Biochemist: The target is an acyl carrier protein from Gammaproteobacteria: MIKANDLWSLMAQADIDVEASEANTEKTFSELGLDSLDVFNFFVEVDTEYGVVVADDEFEALNTLEKVAQRINQSSAA

The starting nanobody, numbered sequentially along its chain, is: QVQLVESGGGLVQAGGSLRLSCAASRRMDNILYMAWFRQAPGKEREFVAKIYWKRGSTTYGDSVKGRFTISRDKGKNTVYLQMDSLKPEDTAVYYCAALEFTEDGGRYGSNLYWGQGTQVTVSS

Structural biologist: Every structure and effect on binding here comes from computation rather than experiment.

Biochemist: What does R55Y do in the nanobody's CDR2?

Structural biologist: It is predicted to be damaging. R55 hydrogen-bonds with the target's loop residue D15 and forms a salt bridge with its helical D38. Tyrosine cannot supply that charge, which may be why the variant finds no reliable binding position.

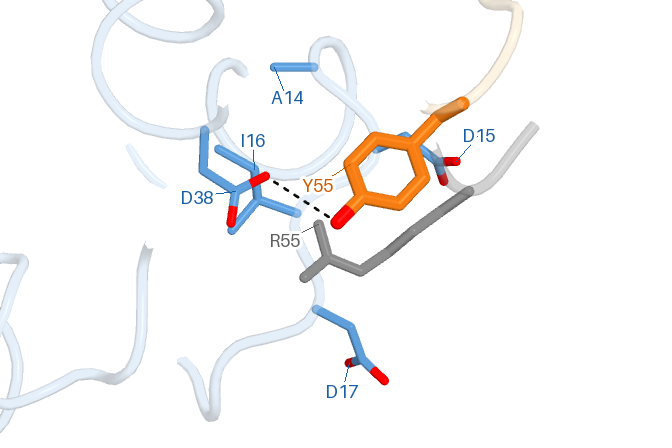
R55Y near target D15 and D38, with the old side chain gray, the new one orange and target residues blue. Each close-up shows one of several predicted models, with close polar atoms joined by dashes; some don't hold up in repeat predictions, and the text doesn't count them.

Biochemist: What about L99I with F101L in CDR3?

Structural biologist: This variant strongly underperforms in silico and cannot be placed with confidence. The binder's L99 only grazes target V44, whereas F101 rests against target S36, L37 and F40. Losing the ring is the likelier cause, but the replacements come together.

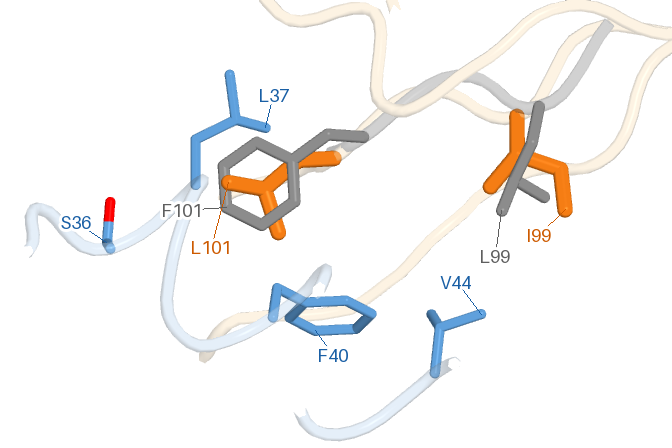
L99I and F101L near target S36, L37, F40 and V44.

Biochemist: And R55K with G56D in CDR2?

Structural biologist: The result is expected to be a much weaker binder, with no dependable pose. Both original residues hydrogen-bond through their backbones to target D15. Lysine keeps the charge but lacks arginine's branched hydrogen-bonding group, and aspartate brings negative charge near D15. Either could be responsible.

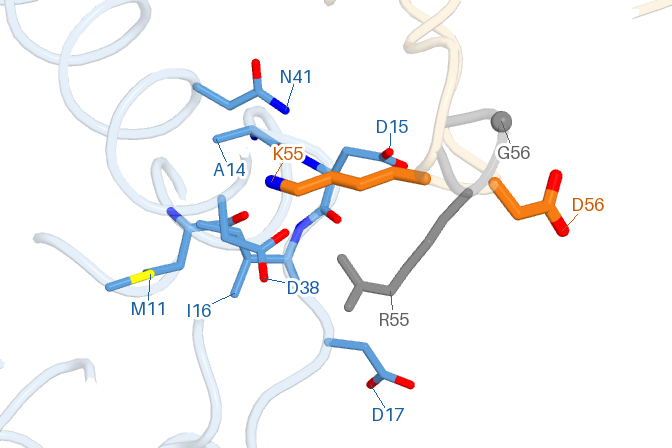
R55K and G56D overlaid on the earlier pose, near target D15 and D38.

Biochemist: How does K54R in CDR2 fare alongside G105S in CDR3?

Structural biologist: The pair is predicted to be advantageous and becomes the running best. R54 keeps lysine's salt bridges to target D35 and D38 and adds contact with L37. Binder position 105 makes no lasting target contact either way, so arginine's longer reach is the plausible explanation, though it is not isolated.

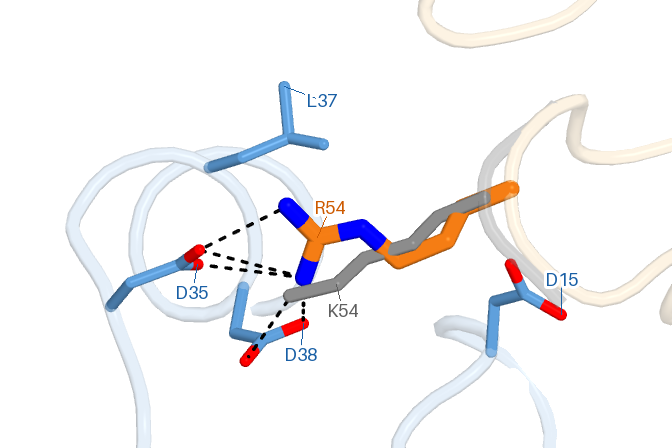
K54R beside target D35, L37 and D38.

Biochemist: What happens with S57Y, also in CDR2?

Structural biologist: It outperforms the running best in silico and is carried forward. Serine's side-chain hydrogen bond to target D15 goes, but the backbone bond stays, and tyrosine also lies against target A12 and Q13. Covering that helix end seems worth more than the lost bond.

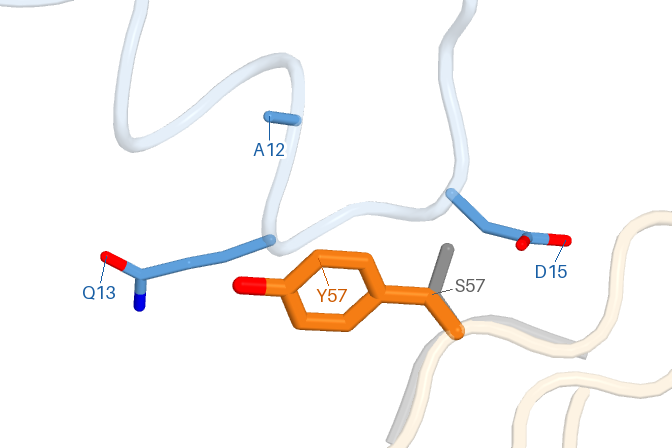
S57Y beside target A12, Q13 and D15.

Biochemist: And S110L in CDR3?

Structural biologist: A weaker binder is expected. Leucine meets target F40 just as serine does, while the binder's Y108 loses its contact and backbone hydrogen bond with target D56. The extra bulk may shift the loop.

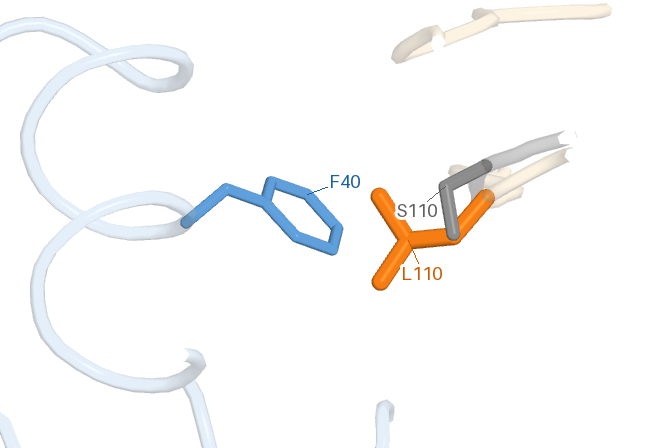
S110L next to target F40.

Biochemist: What does F101H do?

Structural biologist: It is predicted to be highly damaging, leaving the binding position uncertain. Histidine is aromatic, but smaller and more polar than phenylalanine, so it probably suits the target's hydrophobic L37 and F40 poorly.

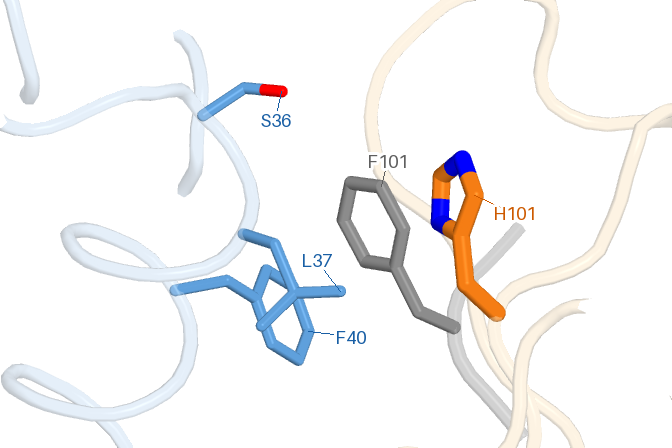
F101H overlaid on the earlier pose, near target S36, L37 and F40.

Biochemist: How about Y57S together with S110G?

Structural biologist: That combination underperforms in silico. S57 regains its side-chain hydrogen bond to target D15 but gives up A12 and Q13, while G110 hardly reaches target F40. Undoing the earlier tyrosine gain could account for this, so glycine's share is unclear.

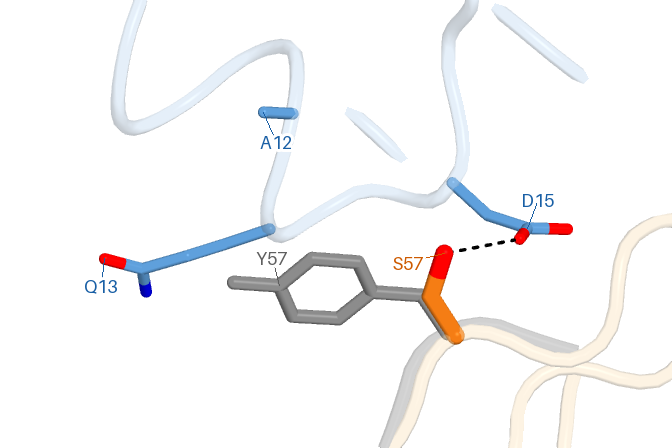
Y57S near target A12, Q13 and D15.

Biochemist: What comes of G109P in CDR3?

Structural biologist: Expect a far weaker binder, with no trustworthy pose. G109 only brushes target F40, so lost contact explains little. Proline restricts the backbone, and the loop may need a shape that glycine allows.

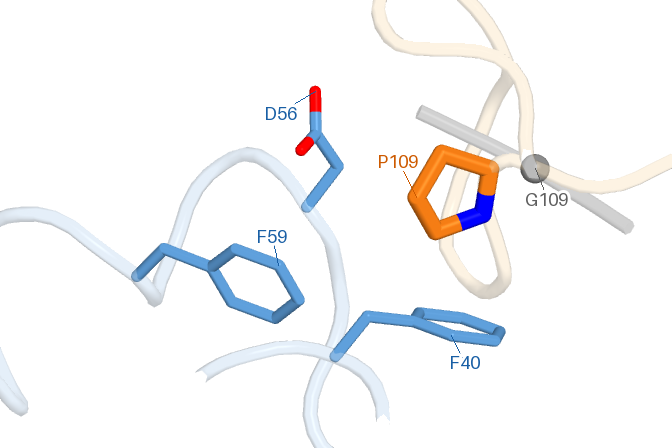
G109P near target F40, D56 and F59.

Biochemist: And Y108G with G109L?

Structural biologist: Together they are predicted to be severely damaging, and the complex becomes uncertain. The binder's Y108 contacts target S36, F40, D56 and F59, and glycine removes that whole side chain. Leucine also adds bulk next door, so the effects cannot be separated.

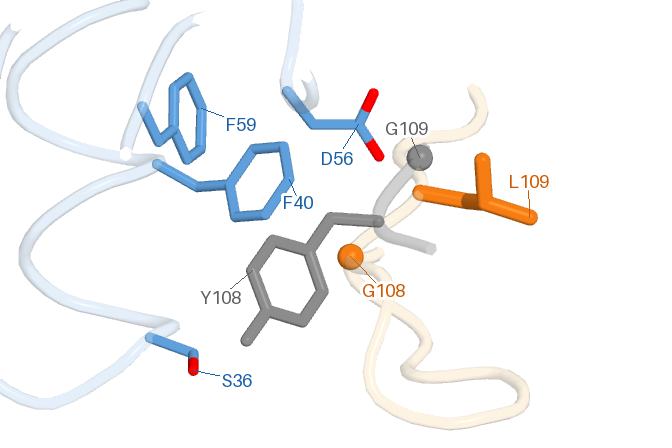
Y108G and G109L near target S36, F40, D56 and F59.

Biochemist: What about Y33S in CDR1?

Structural biologist: It underperforms by a wide margin in silico. Tyrosine makes only glancing contact with target V44, and serine makes no steady contact. That hardly explains so large a drop; the ring may support the nanobody's own loops.

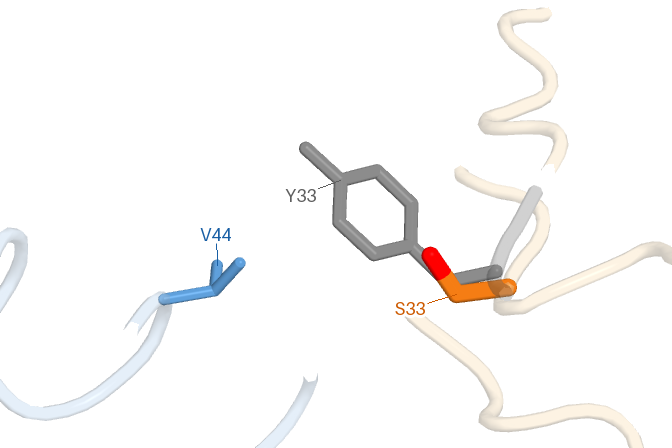
Y33S near target V44.

Biochemist: How does F101L fare on its own?

Structural biologist: It is expected to be a much weaker binder, again without a credible pose. So this replacement does harm without L99I. Leucine is hydrophobic, which suggests that target S36, L37 and F40 also call for a broad, flat ring.

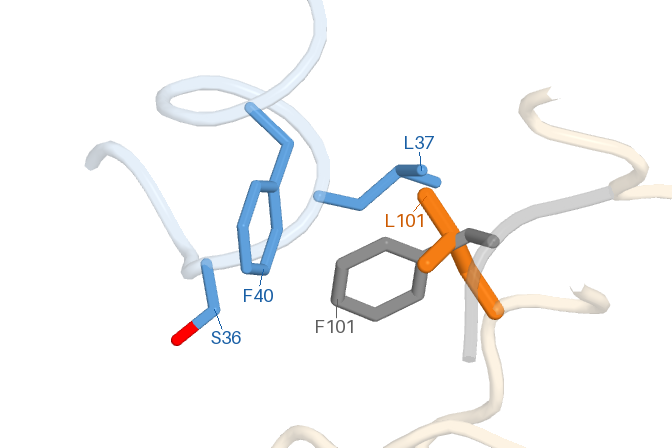
F101L beside target S36, L37 and F40.

Biochemist: Back in CDR2, what does Y57R do?

Structural biologist: It is predicted to be damaging. Arginine keeps the backbone bond to target D15 and contact with Q13, but loses A12. Despite its charge, it forms no salt bridge with D15, so coverage appears more useful here.

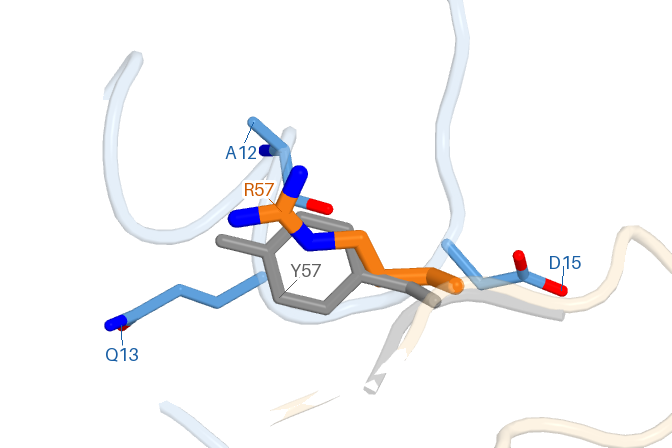
Y57R beside target A12, Q13 and D15.

Biochemist: And Y57G?

Structural biologist: Glycine underperforms badly in silico, and the nanobody has no well-defined position. No side chain remains to cover target A12 and Q13, and added flexibility may loosen the backbone that binds D15.

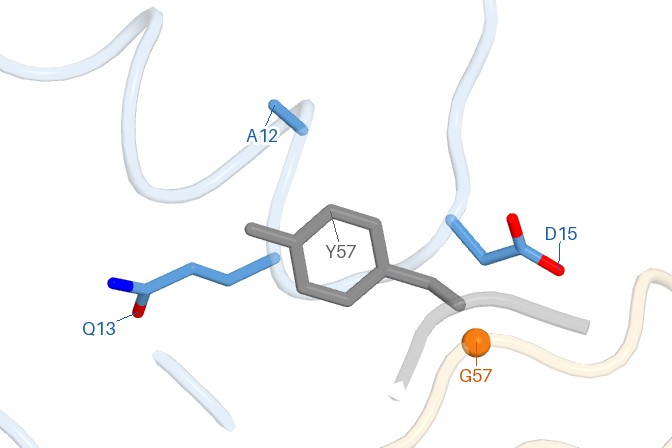
Y57G near target A12, Q13 and D15.

Biochemist: What is the effect of L32A in CDR1?

Structural biologist: It is predicted to be highly advantageous and becomes the running best. Alanine gives up leucine's contact with target L37 but keeps F40. In CDR3, L99 now meets target F40 and E103 hydrogen-bonds to target S36, while Y108 stops resting on F40 and D56. The smaller side chain may let the loops settle more favorably.

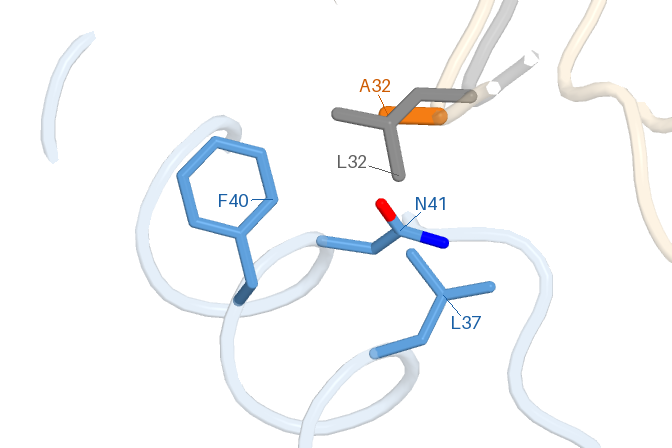
L32A near target L37, F40 and N41.

Biochemist: How does Y108D compare with that?

Structural biologist: It is expected to be a weaker binder. Tyrosine's contacts with target S36 and F59 disappear. Aspartate touches target D56 and bonds to it through the backbone, but this brings like charges together, which probably adds to the cost.

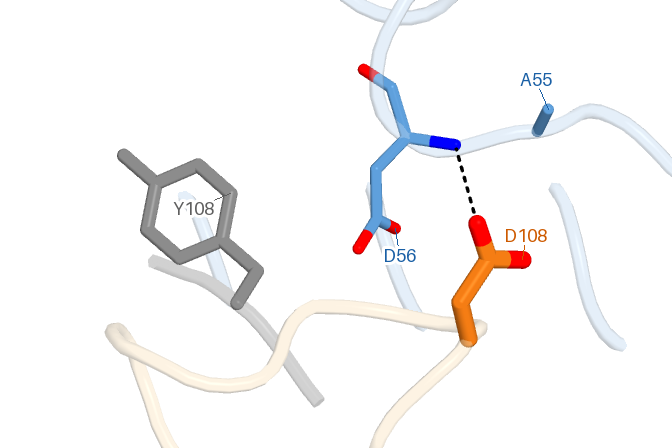
Y108D near target A55 and D56, with the old binder overlaid on the new pose.

Biochemist: What about E103W with S110I in CDR3?

Structural biologist: This variant falls well short in silico, underperforming with no convincing pose. Tryptophan removes the carboxylate that hydrogen-bonds to target S36, and isoleucine adds bulk beside target F40, where leucine is already unfavorable. Either or both may matter.

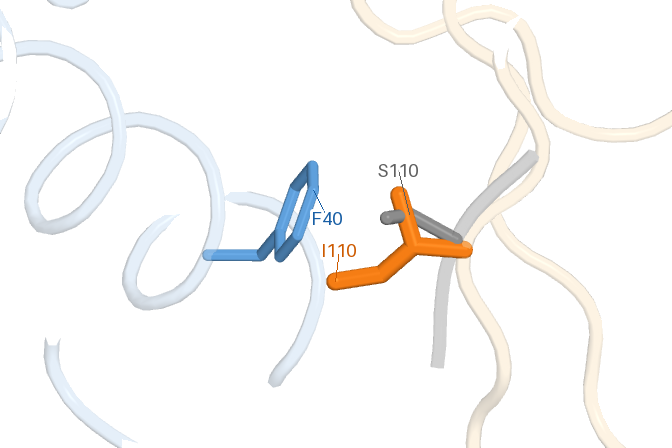
S110I overlaid on the earlier pose, next to target F40.

Biochemist: And F101Y with Y108H?

Structural biologist: This variant outperforms the running best in silico and is kept. Y101 preserves the ring contacts with target S36, L37 and F40 and adds a hydrogen bond to S36. H108 leaves S36, stays against F59, and hydrogen-bonds to E60 and, through its backbone, D56. These bonds may outweigh the binder's E103 now lying near the like-charged target E60, but neither replacement can take sole credit.

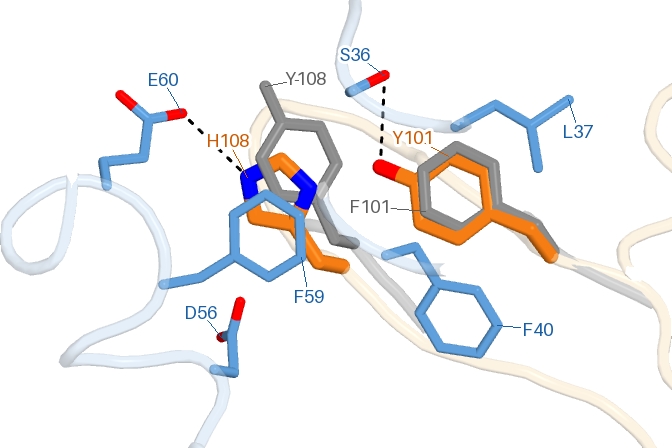
F101Y and Y108H among target S36, L37, F40, D56, F59 and E60.

Biochemist: Which design is best overall?

Structural biologist: That last variant, carrying L32A, K54R, S57Y, F101Y, G105S and Y108H. Its interface is confidently modelled, and it is expected to be a far stronger binder than the start: QVQLVESGGGLVQAGGSLRLSCAASRRMDNIAYMAWFRQAPGKEREFVAKIYWRRGYTTYGDSVKGRFTISRDKGKNTVYLQMDSLKPEDTAVYYCAALEYTEDSGRHGSNLYWGQGTQVTVSS

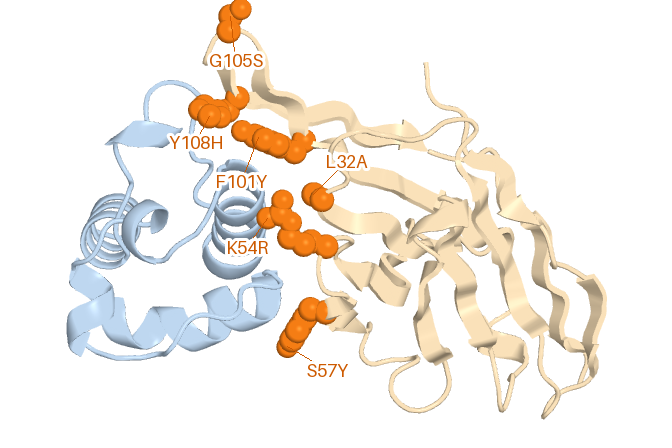
The final complex, with the target pale blue, the binder pale orange and side chains that differ from the start as orange spheres.

Biochemist: So what does this target want from a binder?

Structural biologist: The predictions favor positive and hydrogen-bonding groups against its acidic residues. Binder R54 pairs with target D35 and D38, R55 with D38, and the unvaried K50 and Y52 engage E45. The backbone of binder positions 55 to 57 holds target D15, with tyrosine preferred at 57 to cover A12 and Q13.

Around target L37 and F40, they favor a six-membered aromatic ring at binder position 101, with room left by alanine at 32, glycine at 109 and serine at 110. At binder position 108, tyrosine or, alongside Y101, histidine suits target F59. Binder Y33 is worth keeping despite its slight contact.

They argue against losing arginine at 55, leucine or histidine at 101, glycine at 57, proline at 109, extra bulk at 110, and an acidic side chain facing the target's D56.